# Minibinder substitutions against a Hymenobacter antitoxin

Target, an antitoxin from Hymenobacter: MTAIRKTPVATMVELMGGGNVIPQLVHNELDLLMVAVKGLSVQAVRTLQRRMQFSNKEISELLAISESTLARREQNKRALTRDEAEKTIQLSAVMAKGLEVFEEEDDFRHWLETDNVALGGIRPKDLLTSAIGRDQVRDLLGRIQYGIYS

Starting binder: SEAEERVERRLRRELRWAAIQFLEAMWALEARGGTDEEPERVGERYSEDLRRAFRRYERRRRRGEDRDDQ

This is the structural model for those sequences.
């Protein structure tokens, strides 16, 4: 098994486009929140969307922004609002945790879309639209990681 | 060989998936404080899936060990 693993924060930055999209030096999640204050590019969203294979509708629902508004910001090279940037960062944290737990990205993506008895029979993906839901999915992934790797 | 590694990796992925499903079912049963027909039925199915995946992986690994012993 070839495992090329980065720190959780480094993985979050990669999911959002790496140094080309986030040129600031990022050591921790607080540094990413400062990136949100300074203005996170729409390209962070698009990179995350492509990596996780979210449709335009799905990423629009996850960020609570219309598809047309997101497209317009991208076309005009406008930064995300602070709230949108924070949601993007929180989503990347969930994705980074999932990629730690699953060896293959396809397995993680499949897990997100599978009804989950530990979540009362709903899909983990359907909880990602709220901060509480993102926390619950992140916590479940942590429990899985502990149960598999401990 | 690459073909053997690819098969072993696939079986390991299937085993991991089955283990995760089983763990999630067990946690759902614990949260309900006992027997509930739907979580219990799902748990039994995932337990059987896990046993099946483990047997496939174990058989493949044992075959590889037999070759290495030569």
């Amino acid at each position: 098994m070839t495992a090329i693993r980065k720190t959780p924060v480094a993985t979050m930055v990669e999911l959002m486009g790496g140094g080309n999209v986030i040129p600031q030096l990022v050591h921790n999640e607080l540094d990413l929140l400062m990136v949100a204050v300074k203005g996170l590019s729409v390209q962070a969203v698009r990179t995350l969307q492509r990596r996780m294979q979210f449709s335009n509708k799905e990423i629009s629902e996850l960020l609570a922004i219309s598809e047309s508004t997101l497209a317009r910001r991208e076309q005009n090279k406008r930064a995300l609002t602070r709230d949108e940037a924070e949601k993007t960062i929180q989503l990347s944290a969930v994705m980074a945790k999932g990629l730690e737990v699953f060896e293959e990205e396809d397995d993680f993506r499949h897990w997100l879309e599978t009804d989950n008895v530990a979540l009362g029979g709903i899909r983990p993906k359907d909880l990602l639209t709220s901060a509480i839901g993102r926390d619950q999915v992140r916590d479940l992934l942590g429990r899985i990681q502990y149960g598999i790797y401990s | 060989s690459e073909a053997e590694e690819r098969v072993e990796r696939r079986l390991r992925r299937e085993l991991r998936w089955a283990a995760i499903q089983f763990l999630e079912a067990m946690w759902a049963l614990e949260a309900r404080g006992g027997t509930d027909e739907e979580p219990e039925r799902v748990g039994e199915r995932y337990s059987e899936d896990l046993r099946r995946a483990f047997r496939r992986y174990e058989r493949r690994r044992r075959r590889g060990e037999d070759r290495d012993d030569q």

All structures and outcomes were computed rather than measured, so every effect on binding is a prediction.

Variant 1. Arg16→Ile + Glu24→Asn + Ala28→Leu scored far below the starting binder, the initial reference. In the binder's first helix, Arg16 had hydrogen-bonded to the target's Val101 backbone and Tyr149, Glu24 had hydrogen-bonded to target Trp111 and Asn116, and Ala28 had rested against target Val117. The variant could not be placed reliably on the target. Lost hydrogen bonds or crowding may have contributed, but no single substitution could be blamed.

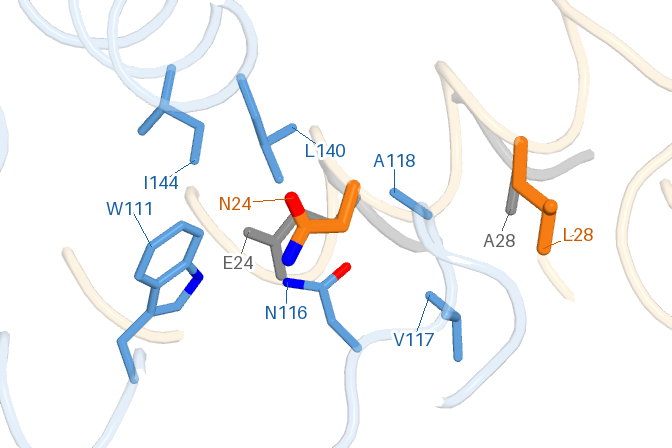
Glu24→Asn and Ala28→Leu near target Trp111, Asn116 and Val117, with old side chains gray, new ones orange and target residues blue. Dashes in these pictures mark polar contacts in a single prediction; a bond that most other predictions lack is treated as absent in the text.

Variant 2. Ile20→Val + Glu24→Gln scored level with the reference and was not kept. Valine still packed against target Phe102 and Ile144 but no longer reached Ile148. Glutamine preserved the hydrogen bonds to target Trp111 and Asn116, suggesting that they did not require a negative charge.

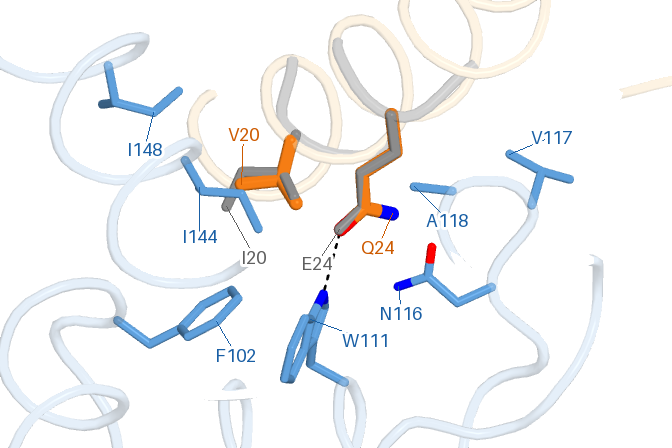
Ile20→Val and Glu24→Gln beside target Phe102, Trp111, Asn116 and Ile144.

Variant 3. Arg13→Ser + Arg16→Tyr + Glu24→Ala was strongly disfavored by the calculation, and no dependable binding mode emerged. Binder Arg13 had formed a salt bridge with target Asp107 and lain against Glu104. Serine lacks that charge, and alanine cannot supply the side-chain hydrogen bonds of Glu24, so several polar anchors probably disappeared together.

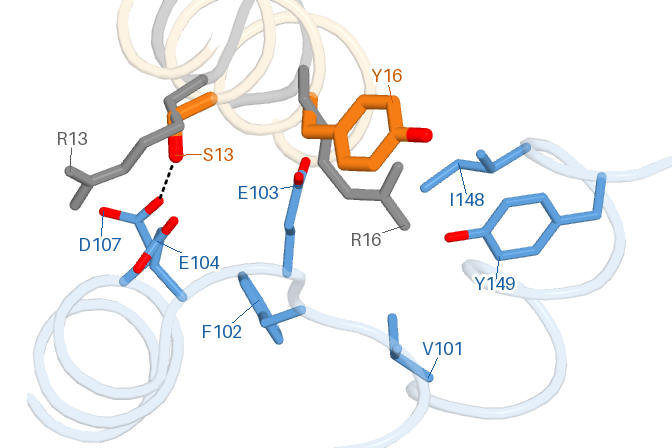
Arg13→Ser and Arg16→Tyr with target Val101, Glu104, Asp107 and Tyr149.

Variant 4. With Ala25→Val, the modelled interface deteriorated. Both side chains only grazed target Val117, while elsewhere binder Trp17 lost its contact with target Thr114. Valine's β-branched side chain suits a helix less well than alanine's, a possible cost that no added packing offset here.

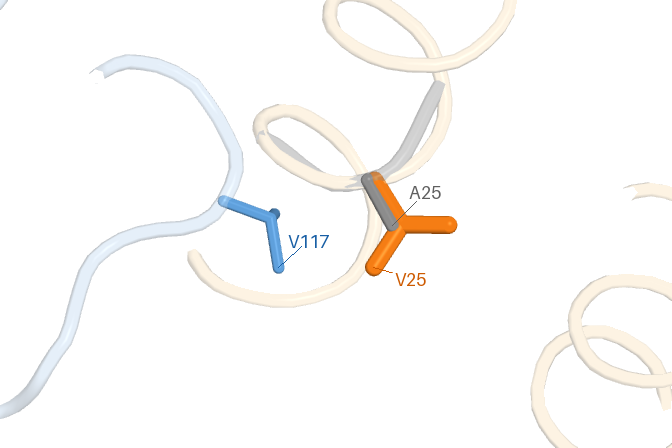
Ala25→Val next to target Val117.

Variant 5. Arg13→Asp + Glu24→Met scored far below the reference, leaving the binder's placement uncertain. Aspartate would put a negative charge near target Asp107, where arginine had paired with it, and methionine would be a poor hydrogen-bond partner for target Trp111 and Asn116. Either change could account for the drop.

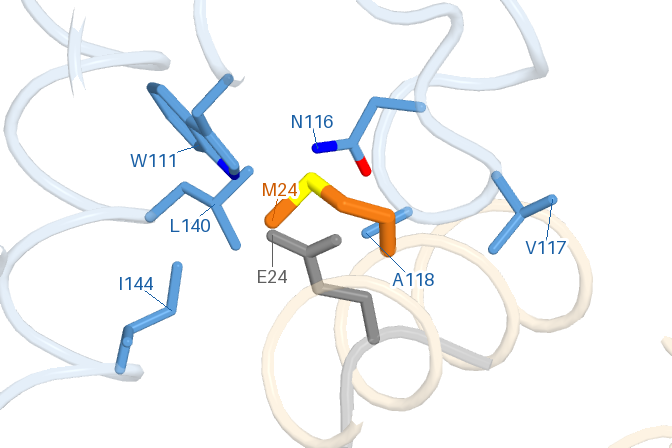
Glu24→Met, overlaid on the reference pose, near target Trp111, Asn116 and Ala118.

Variant 6. Trp27→Phe + Gly43→Arg was favored by the calculation and became the reference. The smaller ring kept its packing against target Leu140, Arg143 and Ile144. Binder Leu23 and Glu24 now reached target Ile144, and binder Glu30 formed a salt bridge with target Arg143, although Trp17 and Leu23 lost touch with target Thr114 and Ile148, respectively. Phenylalanine may have let the helix settle differently. Arg43, in the binder's second helix, made no lasting target contact, but replacing glycine could have steadied that helix; the two effects were not separated.

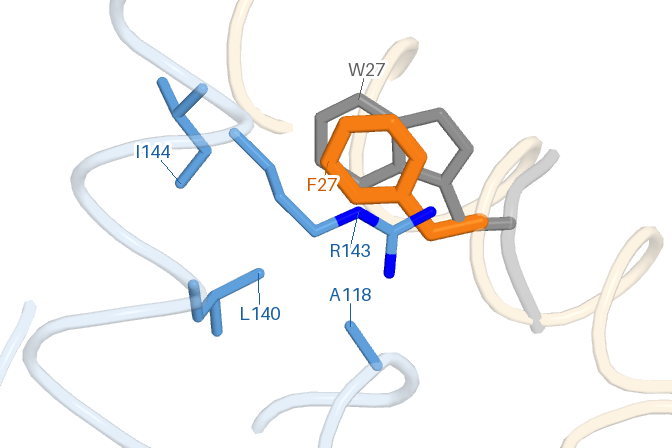
Trp27→Phe against target Leu140, Arg143 and Ile144.

Variant 7. Ala19→Arg + Ile20→Val + Glu24→Gln made no appreciable difference, and the reference stood. Arg19 reached the backbone of target Gly147 with a hydrogen bond, and binder Arg12 paired with target Glu103. Val20 gave up target Ile148, while Gln24 kept the glutamate's contacts. The gains and the loss may have cancelled, or each may have mattered little.

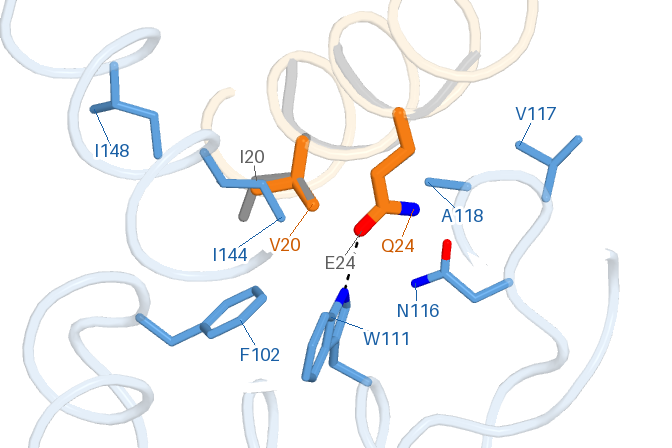
Ile20→Val and Glu24→Gln among target Phe102, Trp111, Asn116 and Ile148.

Variant 8. Arg16→Leu scored above the reference and was carried forward. The arginine's hydrogen bond to the target's Val101 backbone gave way to leucine packing against target Ile148. Binder Leu23 also regained Ile148, and binder Arg12 formed a salt bridge with target Glu103. A compact nonpolar side chain apparently suited this hydrophobic edge better than a long, charged one.

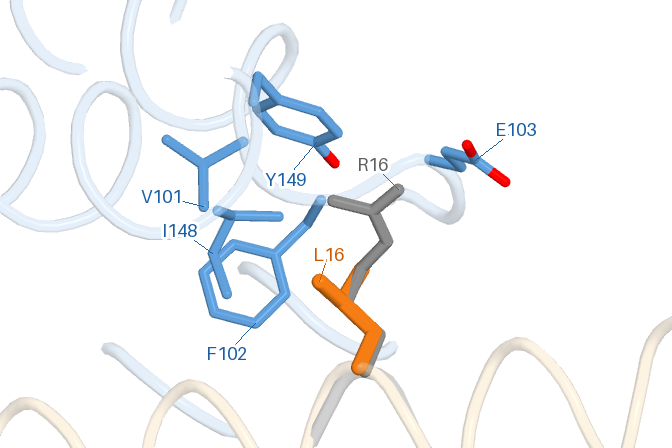
Arg16→Leu near target Val101, Ile148 and Tyr149.

Variant 9. The calculation strongly disfavored Glu24→Arg and found no reliable arrangement of the complex. Glutamate had hydrogen-bonded to target Trp111 and Asn116 while fitting against Ala118 and Ile144. Arginine is longer and cannot accept a hydrogen bond from the tryptophan's ring NH, so both size and chemistry were likely at fault.

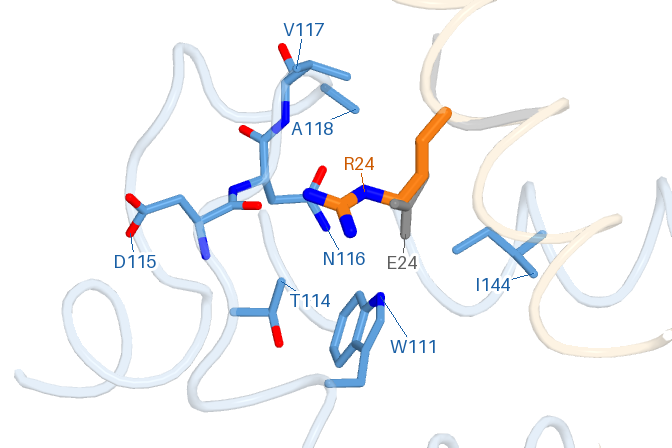
Glu24→Arg, superimposed on the reference pose, with target Trp111, Asn116 and Ile144.

Variant 10. Arg9→Tyr + Ile20→Val + Ala25→Arg scored below the reference. Tyr9 added packing and a hydrogen bond to target Glu104, which Arg9 had only brushed. Val20 retained target Phe102 and Ile144, and Arg25 scarcely met target Val117. These contacts did not explain the decline, though this variant and variant 4 both replaced Ala25.

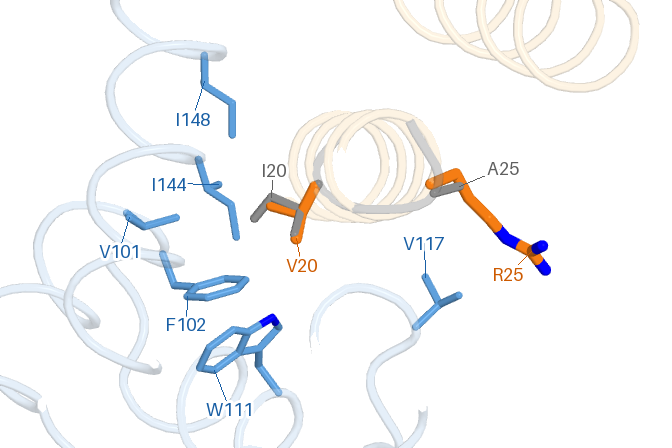
Ile20→Val and Ala25→Arg with target Phe102, Val117 and Ile144.

Variant 11. With Leu23→Thr + Glu24→Trp, the modelled interface deteriorated sharply. The binder shifted, and Trp24 hydrogen-bonded to the backbone of target Thr114 and Asp115, without the former bond to Trp111. Thr23 touched target Leu140 and Ile144 but left Gly147 and Ile148. Binder Arg13, Phe27 and Ala28 lost their packing against target Glu104, Arg143 and Val117, respectively. The bulky indole probably made its new contacts at the cost of displacing the helix.

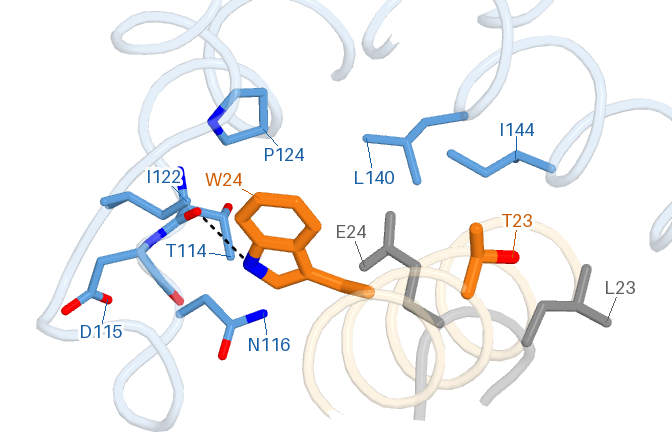
Leu23→Thr and Glu24→Trp near target Thr114, Asp115, Leu140 and Ile144.

Variant 12. Arg9→Leu + Arg13→Ser + Leu23→Met was heavily disfavored, with no trustworthy model of the complex. Leu23 had packed against target Ile144, Gly147 and Ile148, whereas Arg9 had been peripheral. Removing the salt bridge from Arg13 to target Asp107 was a plausible cause, consistent with variants 3 and 5, but Arg13 was never changed alone.

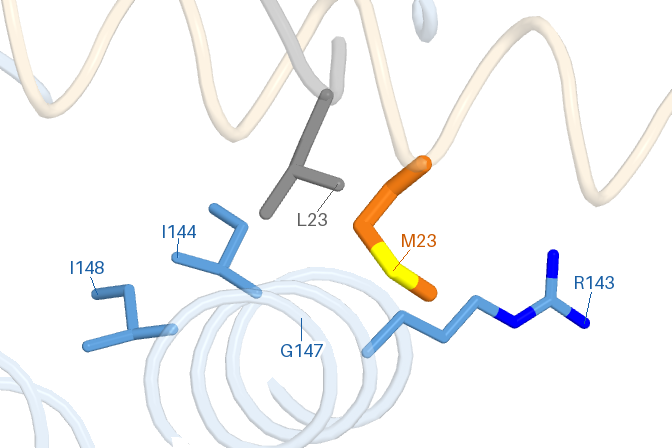
Leu23→Met beside target Ile144, Gly147 and Ile148.

Variant 13. Glu24→Gln alone scored about the same as the reference, which was retained. The amide reproduced the hydrogen bonds to target Trp111 and Asn116 and the packing against Ala118 and Ile144. Length and hydrogen-bonding ability therefore seemed more important here than negative charge.

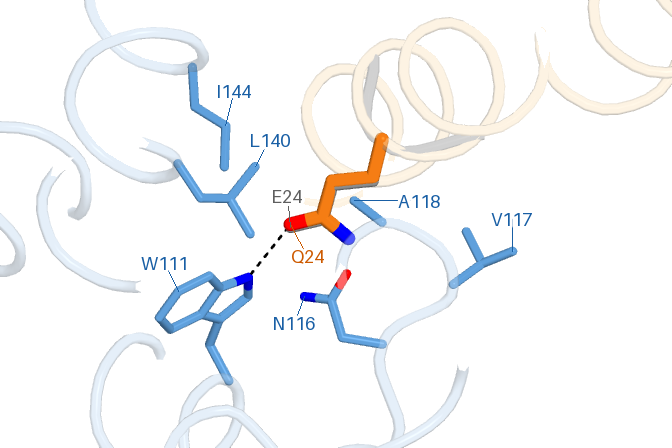
Glu24→Gln with target Trp111, Asn116, Ala118 and Ile144.

Variant 14. Ile20→Arg + Ala28→Thr fell far below the reference and could not be positioned with confidence. Ile20 had sat against target Phe102 and Ile144, a nonpolar patch where burying a charge should be costly. Threonine may also have crowded target Val117, so the loss could not be assigned to arginine alone.

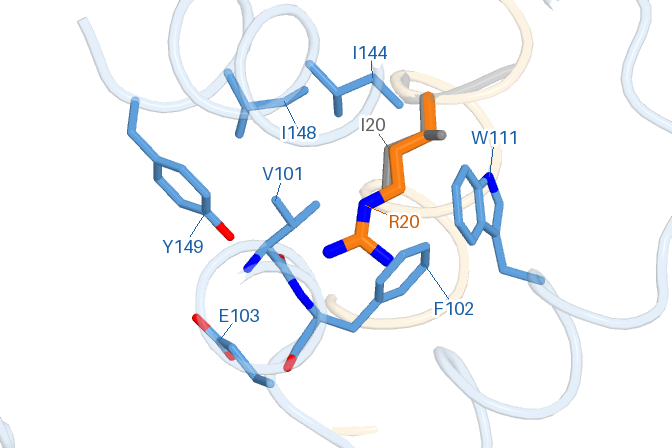
Ile20→Arg, laid onto the reference pose, near target Phe102, Ile144 and Ile148.

Variant 15. With Leu11→His + Glu24→Gln + Arg45→Lys, the modelled interface improved, and all three substitutions entered the reference. Gln24 kept the same target partners and had been neutral alone. Binder positions 11 and 45, in the first and second helices, had no persistent target contact before or after. The contacts left the gain unexplained; an indirect effect through the binder's fold was possible.

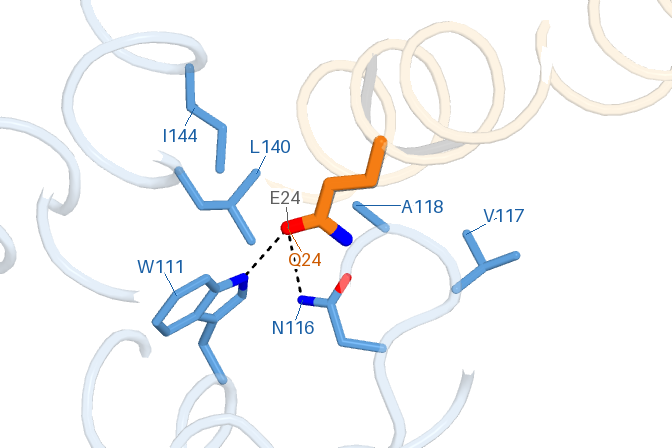
Glu24→Gln beside target Trp111, Asn116 and Ala118.

Variant 16. Ala19→Arg + Ile20→Val + Ser47→Arg was neither favored nor disfavored and was not adopted. Arg19 again hydrogen-bonded to the backbone of target Gly147, Val20 kept target Phe102 and Ile144, and Arg47 stayed off the interface. As in variant 7, the extra hydrogen bond brought no net benefit in a design that also carried Val20.

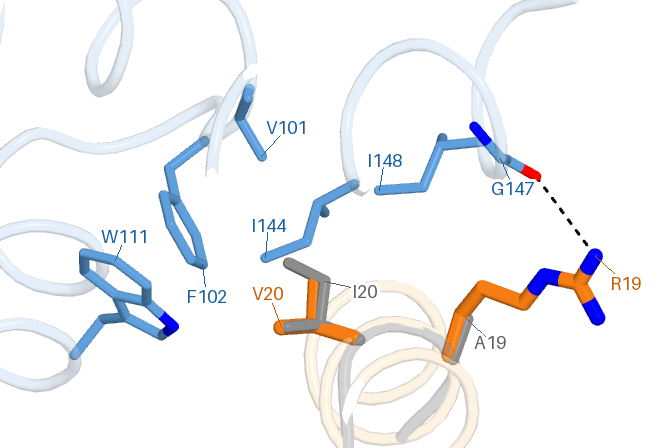
Ala19→Arg and Ile20→Val near target Phe102, Ile144 and Gly147.

Variant 17. Glu14→Asn + Leu16→Arg + Tyr57→Gln was disfavored by the calculation. Arg16 recovered its bond to the target's Val101 backbone, but positions 16 and 23 both lost target Ile148, which Ile20 picked up. This reversal agreed with variant 8, although the other two substitutions, neither in steady contact with the target, may have contributed.

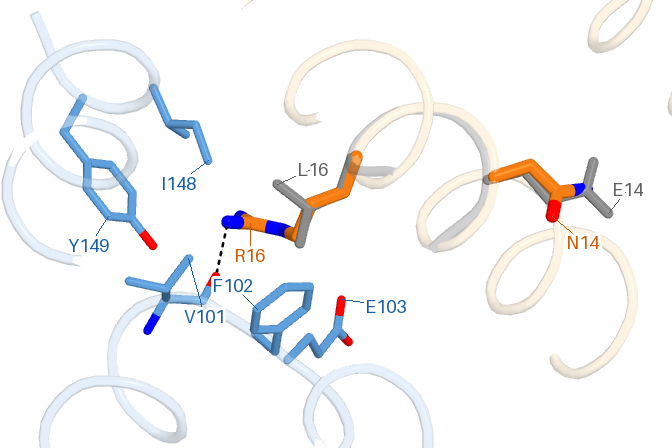
Glu14→Asn and Leu16→Arg with target Val101, Phe102 and Ile148.

Variant 18. Ile20→Val + Arg61→Gln scored far below the reference. Val20 still met target Phe102 and Ile144, binder Leu16 gained Phe102, and position 61 in the second helix remained off the interface. Nothing in these contacts accounted for so large a drop, and Val20 had been tolerated in variants 2, 7 and 16.

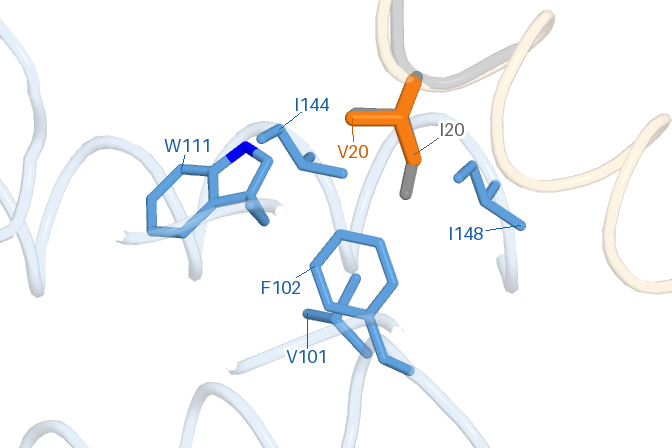
Ile20→Val among target Phe102, Ile144 and Ile148.

The best design was variant 15, carrying Leu11→His + Arg16→Leu + Glu24→Gln + Trp27→Phe + Gly43→Arg + Arg45→Lys. It scored far above the starting binder, and its interface was predicted with confidence.

Final binder: SEAEERVERRHRRELLWAAIQFLQAMFALEARGGTDEEPERVREKYSEDLRRAFRRYERRRRRGEDRDDQ

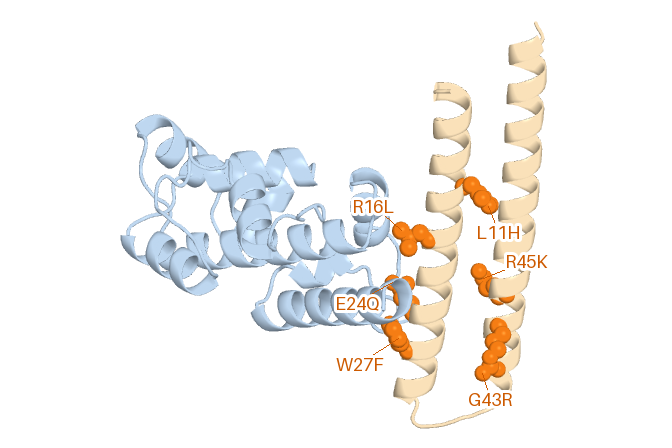
The final complex, with the target pale blue, the binder pale orange and side chains that differ from the start as orange spheres.

Against this target, the predictions favored a binder helix with a nonpolar face: Leu16 and Leu23 against target Ile148, Trp17 against target Phe102, His110 and Trp111, Ile20 against target Phe102 and Ile144, and Phe27 against target Leu140 and Arg143. Leucine at 16 was the only gain isolated by a single substitution. Binder position 24 called for glutamate or glutamine, sized to hydrogen-bond with target Trp111 and Asn116. Around this core, binder Arg9, Arg12 and Arg13 paired with target Glu104, Glu103 and Asp107, and binder Glu30 with target Arg143.

The predictions most directly disfavored arginine at binder position 24 and valine in place of Ala25. Evidence from combined substitutions also argued against the other replacements tried at 24, apart from glutamine, and against removing Arg13, placing a charge at 20 or enlarging Ala28 beside target Val117. Valine at 20 was sometimes tolerated but never part of an improvement, leaving isoleucine the safer choice.